# Mutational analysis of a nanobody designed against a YlxR family protein

The target was a YlxR family protein from Solirubrobacterales.

Target sequence: MRTCAGCGRRAPRADLHRFARVNGALVPDPAAVLPGRGAWLHESQQCFAAAVSRRGFQRAFRGPVHIPQNIVDSTHTWPRSASTS

Starting nanobody, numbered sequentially along the chain: DVQLQESGGGLVQAGGSLRLSCAASGSLDDYYYAGWWRQAPGKEREFVARISRSGSTLLADSVKGRFTISIDSAENTLALQMNRLKPEDTAVYYCFAVDSSVYWGQGTQVTVSS

Here is the predicted structure of the unmutated complex.
Amino acid sequence: MRTCAGCGRRAPRADLHRFARVNGALVPDPAAVLPGRGAWLHESQQCFAAAVSRRGFQRAFRGPVHIPQNIVDSTHTWPRSASTS
Amino acid sequence: DVQLQESGGGLVQAGGSLRLSCAASGSLDDYYYAGWWRQAPGKEREFVARISRSGSTLLADSVKGRFTISIDSAENTLALQMNRLKPEDTAVYYCFAVDSSVYWGQGTQVTVSS
Repeated sequence: MRTCAGCGRRAPRADLHRFARVNGALVPDPAAVLPGRGAWLHESQQCFAAAVSRRGFQRAFRGPVHIPQNIVDSTHTWPRSASTS
Repeated sequence: DVQLQESGGGLVQAGGSLRLSCAASGSLDDYYYAGWWRQAPGKEREFVARISRSGSTLLADSVKGRFTISIDSAENTLALQMNRLKPEDTAVYYCFAVDSSVYWGQGTQVTVSS
């Protein structure tokens, strides 16, 4: 179980997308293989936007993180909302 | 620059099956994700499915149990197997791939007649 950095709900790891912080920047880690603290969230545009607006990534990493524009752009391929089941 | 080309669209009766393919000029193994969106006339684009580098899949609720997404690494193609098709599946289907950038195909028409 991990807490979604966007909506704050807990969910199994299998239902969440992982990001790592590498050299201070947010990096997608869908295979969950990168070392260090992770930020976990539902793979939805809604939860990504909430994580940005509520500083959910900073809380998960316990520190600053830069969110590159190409990462923001890539989340536009995600579902708009998280799946209900 | 990556090129994506869809194929396999067409006209099919409700209840039927269709398999879409997306050929990529770069190796699909290098992307974080690859997948499909669709857009019916007069409607917003809708997420359909994606597959990650690790092989994990995510499907929209409306297609779970009917559609399967896969990558054929030997052929370097992304596939969408669509079973038990319904008229509401009628749309232009677009493949996409994501690494440091987002790449989209031109789309292929799928029409499901009742």

All structures and binding outcomes described here were predicted by computation, and none was measured.

## 1. Y32→Q

The CDR1 mutation Y32→Q greatly reduced predicted binding. Y32 had rested against target P28, and the glutamine variant could not be placed reliably on the target. A polar amide was probably a poor substitute for a ring against proline. The starting nanobody remained the working design.

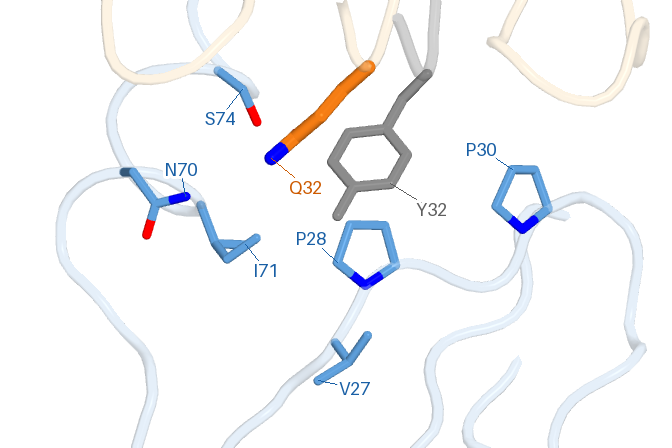
Y32→Q near target P28 and P30, with the old side chain in gray, the new one in orange and target residues in blue. Throughout, dashed lines are the polar contacts of just the one model drawn; some don't hold up in repeat predictions, and the text doesn't count them.

## 2. R53→I

R53→I, in CDR2, was computed to be favorable and entered the working design. Arginine had made no consistent contact, whereas isoleucine grazed target P30 and A31. Elsewhere, binder Y32 gained packing against P30, and binder V98 lost contact with target S74. A hydrophobic side chain may have suited this nonpolar loop better than a flexible, charged one.

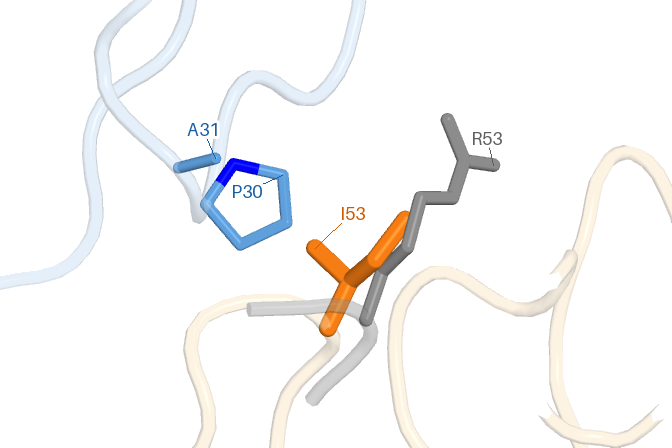
R53→I beside target P30 and A31.

## 3. V102→Y

With V102→Y in CDR3, the nanobody was much less likely to bind, by the model, and valine was kept. V102 had lain against S74 and T77 on a target helix. The variant gave no dependable complex, perhaps because the ring was too large for that space.

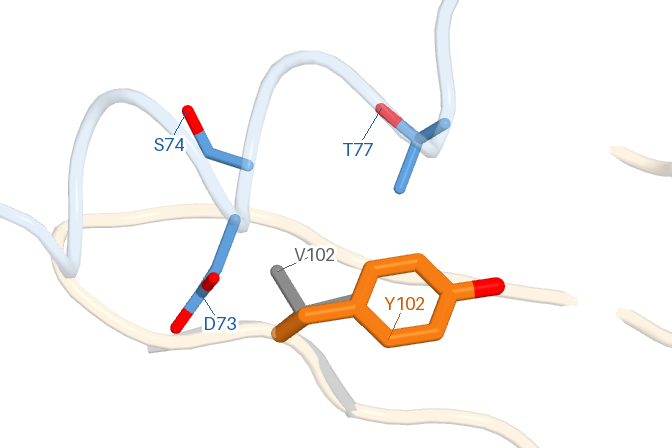
V102→Y overlaid on the earlier design's pose, with target D73, S74 and T77.

## 4. F96→Y

Predicted binding was essentially unchanged by F96→Y in CDR3, and the working design retained phenylalanine. Both rings packed against target T77, suggesting that the added hydroxyl was tolerated but contributed little.

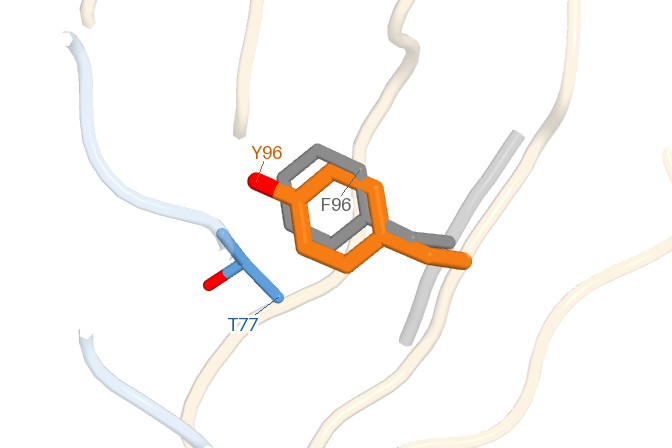
F96→Y beside target T77.

## 5. R50→H

R50→H, in CDR2, was predicted to be strongly deleterious and was discarded. R50 had formed a salt bridge with target E43, while the variant's binding mode was uncertain. Histidine, shorter and mostly uncharged at neutral pH, presumably could not replace that interaction.

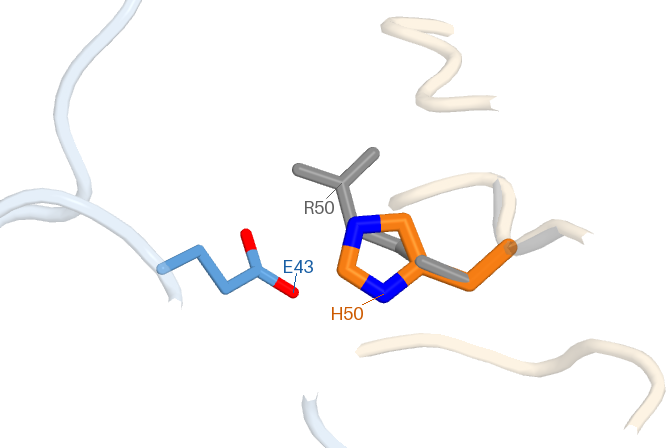
R50→H overlaid on the earlier design's pose, with target E43.

## 6. S54→G + S100→H

Together, S54→G + S100→H improved predicted binding, and both were carried forward. In CDR2, S54 had packed against target A31, which glycine only brushed. In CDR3, the backbone hydrogen bond from S100 to target N70 gave way to a marginal contact.

Meanwhile, binder I53 settled against target P30, and binder V98 regained target S74. This neighboring packing may explain the gain, which could not be assigned to either mutation alone.

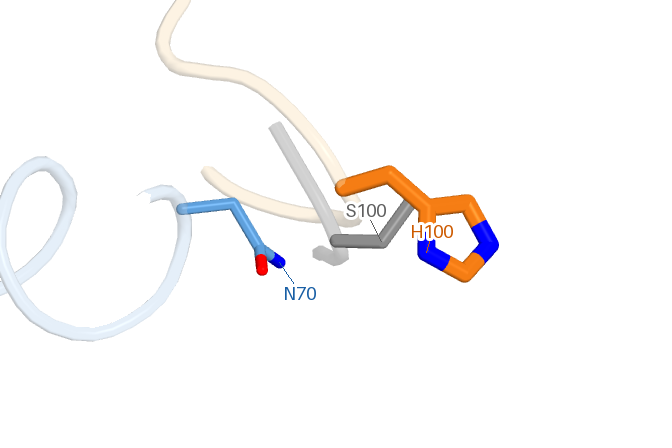
S100→H beside target N70.

## 7. L58→R

The CDR2 mutation L58→R was computed to be unfavorable and was not retained. Leucine had contacted target E43 and P79. Arginine stayed against E43, formed a salt bridge with it and hydrogen-bonded to the backbone of target D15, but lost P79. The new polar contacts apparently did not make up for leucine's nonpolar fit.

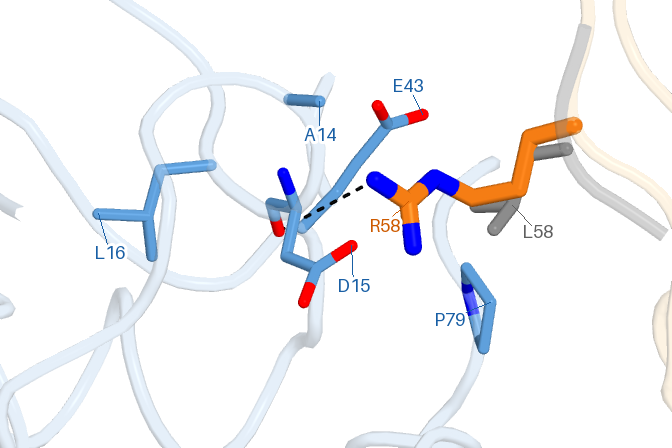
L58→R with target D15, E43 and P79.

## 8. S52→A

By the model, S52→A in CDR2 made the nanobody more likely to bind, and it joined the working design. Both residues sat against target P30, so the contacts alone did not explain the gain. Removing a hydroxyl beside the proline ring may have lowered the cost of excluding water.

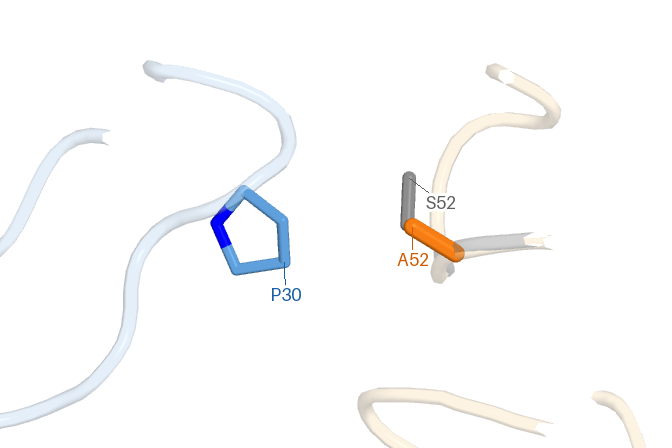
S52→A beside target P30.

## 9. L58→F

L58→F sharply reduced predicted binding, so leucine stayed. No well-defined complex emerged for the variant. Phenylalanine preserved hydrophobicity, but its larger, rigid ring may not have fitted where leucine met target E43 and P79.

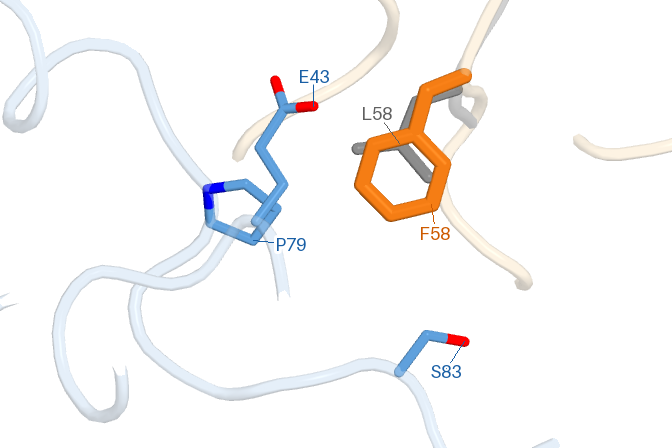
L58→F with target E43, P79 and S83.

## 10. Y33→L

Y33→L, in CDR1, was computed to be highly unfavorable and was dropped. Y33 had hydrogen-bonded to target H17 and packed against H17, P30 and W78. The variant lacked a reliable placement, plausibly because leucine offered neither the hydroxyl nor the broad aromatic face.

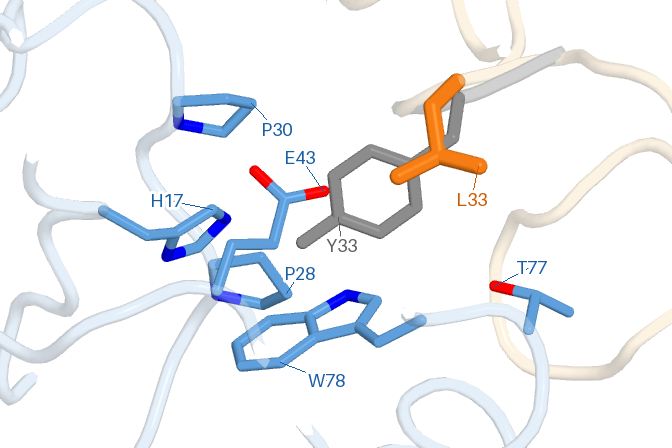
Y33→L overlaid on the earlier design's pose, with target H17, P30 and W78.

## 11. R50→K

R50→K was predicted to be strongly deleterious, and arginine was retained. Lysine preserved the salt bridge to target E43 and packed against E43 and W78. However, binder Y33 lost its hydrogen bond to target H17 and its packing against H17 and P30, while gaining a hydrogen bond to W78. Charge alone thus seemed insufficient, and arginine's longer reach and flat guanidinium group may have supported the surrounding contacts.

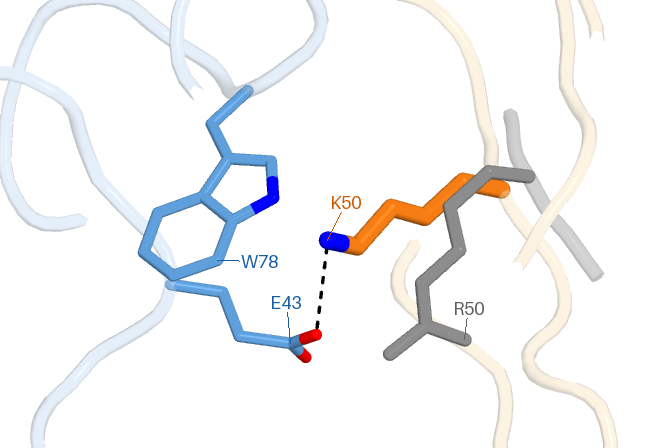
R50→K with target E43 and W78.

## 12. R50→E

The charge reversal R50→E left the nanobody far less likely to bind, by the model, and was rejected. No convincing bound arrangement was found. The mutation probably replaced the salt bridge to target E43 with repulsion between carboxylates.

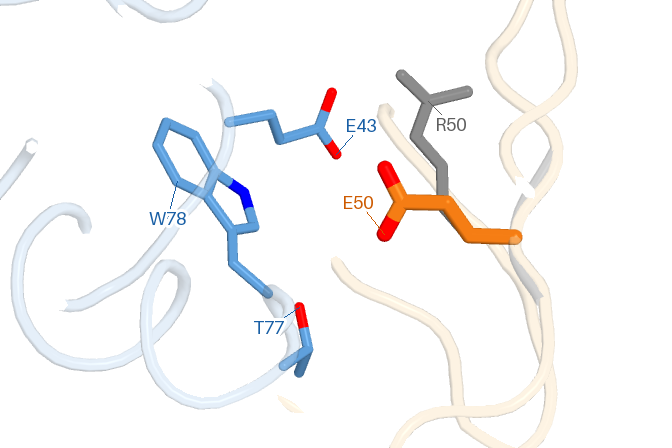
R50→E overlaid on the earlier design's pose, with target E43, T77 and W78.

## 13. Y32→V

Y32→V was predicted to be beneficial and was adopted. Tyrosine by then packed only against target P28, whereas valine engaged both P28 and P30. Binder Y33 lost contact with P30 but gained a hydrogen bond to target W78, and binder D61 lost one to the backbone of target T84. Taken with round 1, this suggested that the prolines favored a nonpolar partner, which did not have to be aromatic.

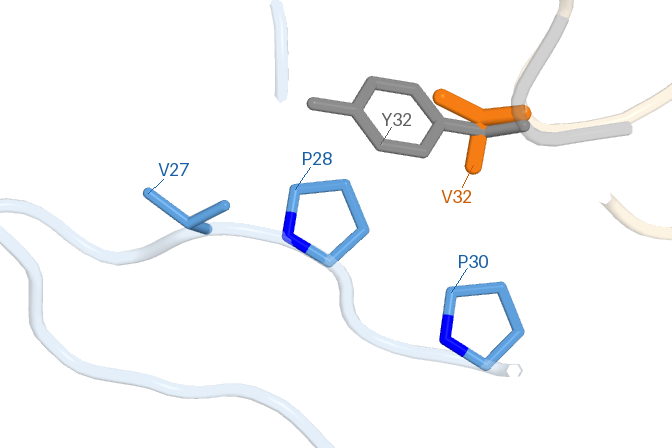
Y32→V with target V27, P28 and P30.

## 14. R50→T

Predicted binding was greatly reduced by R50→T, leaving the working design as it was. The variant's position on the target was unresolved. Threonine, short and neutral, could not reproduce arginine's salt bridge to target E43, a likely cause of the loss.

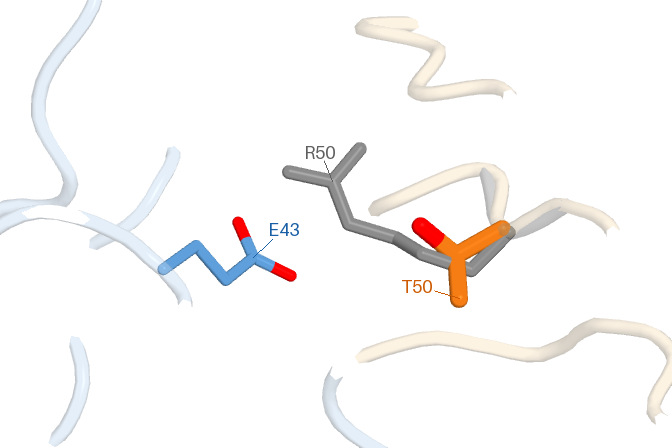
R50→T overlaid on the earlier design's pose, with target E43.

## 15. A52→D

A52→D was computed to be very unfavorable and was set aside. Alanine had rested on target P30, and aspartate yielded no trustworthy complex. Burying a charge against proline, with acidic target E43 in the vicinity, was probably costly, consistent with the preference for alanine over serine.

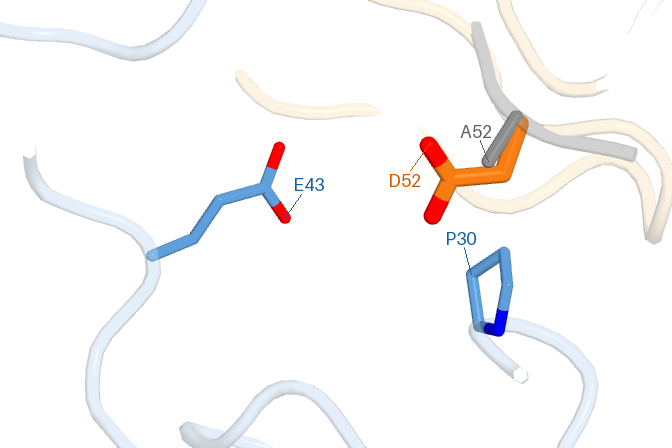
A52→D overlaid on the earlier design's pose, with target P30 and E43.

## 16. F96→T + H100→A

The pair F96→T + H100→A was predicted to be severely deleterious, and neither mutation was kept. F96 had contacted target T77, while H100 at this stage both packed against and hydrogen-bonded to target N70. The variant could not be positioned with confidence. Shrinking either side chain, or both, could have been responsible.

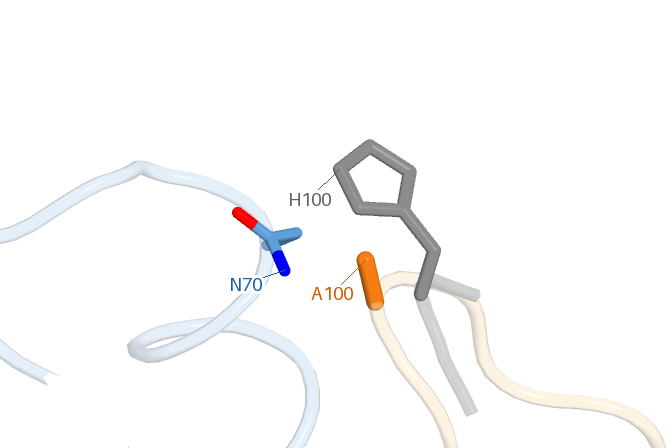
H100→A overlaid on the earlier design's pose, with target N70.

## 17. R50→Q

With R50→Q, the nanobody was much less likely to bind, by the model, so arginine remained. No reliable interface was obtained. Glutamine could donate hydrogen bonds, but it probably lacked the charge and reach needed opposite target E43.

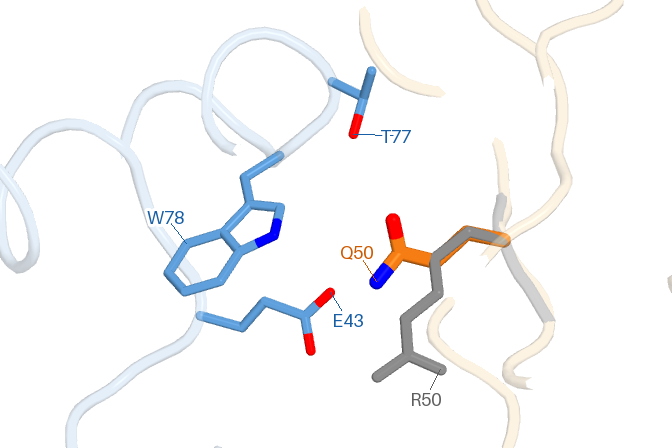
R50→Q overlaid on the earlier design's pose, with target E43, T77 and W78.

## 18. Y33→F + F96→Q

Y33→F + F96→Q greatly reduced predicted binding and was not adopted. The first mutation removed the hydroxyl from a residue hydrogen-bonded to target H17 and W78, and the second removed the ring lying against target T77. The bound geometry became uncertain, and the two effects could not be separated.

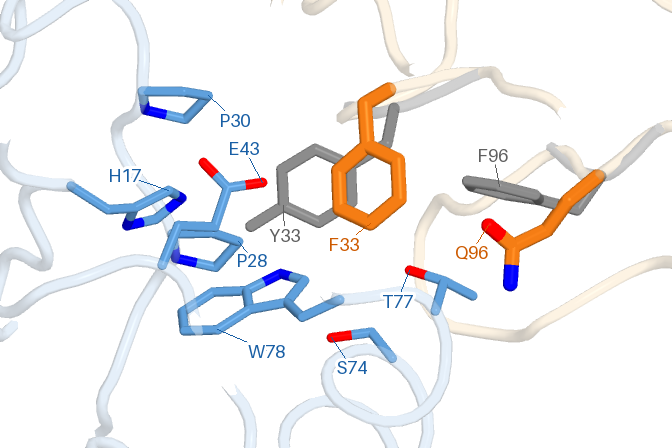
Y33→F + F96→Q overlaid on the earlier design's pose, with target H17, T77 and W78.

## Final design

The best design was the working design from round 13, carrying Y32→V + S52→A + R53→I + S54→G + S100→H. Its predicted binding was greatly improved over the start, and its interface was modelled with confidence.

Final sequence: DVQLQESGGGLVQAGGSLRLSCAASGSLDDYVYAGWWRQAPGKEREFVARIAIGGSTLLADSVKGRFTISIDSAENTLALQMNRLKPEDTAVYYCFAVDHSVYWGQGTQVTVSS

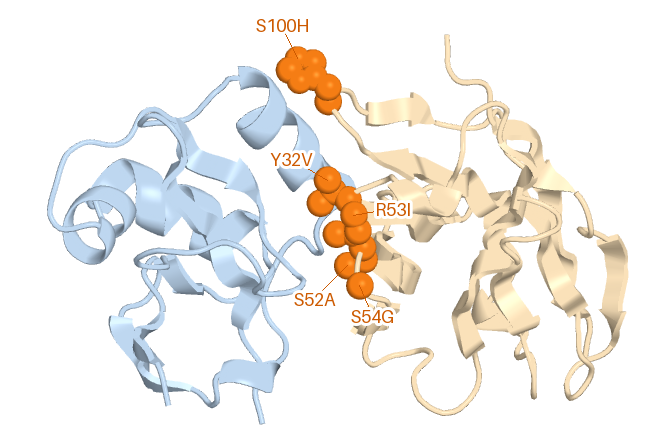
The final complex, with the target in pale blue, the binder in pale orange and side chains that differ from the start as orange spheres.

## What the target favored in a binder

The predictions favored arginine at binder position 50, paired with target E43, and tyrosine at 33, hydrogen-bonded to target H17 and W78. Around target P28 and P30, they favored aliphatic side chains: valine at 32, alanine at 52 and isoleucine at 53. Leucine was the best residue tried at 58, against target E43 and P79.

Along the target's helical surface, phenylalanine or tyrosine at binder position 96 suited T77, and compact valine at 102 suited S74 and T77. Binder H100 hydrogen-bonded to target N70, although its predicted benefit was seen only together with G54. Binder V98 contacted target S74, and framework residues W37, R45, F47 and D61 engaged the target from T77 to S83, but none of these was varied.

The predictions argued against replacing binder R50, even with lysine, and against glutamine at 32, leucine at 33, aspartate at 52, arginine at 58 and aromatic bulk at 58 or 102. Overall, they favored preserving the polar contacts of R50 and Y33 and surrounding them with closely fitting nonpolar side chains.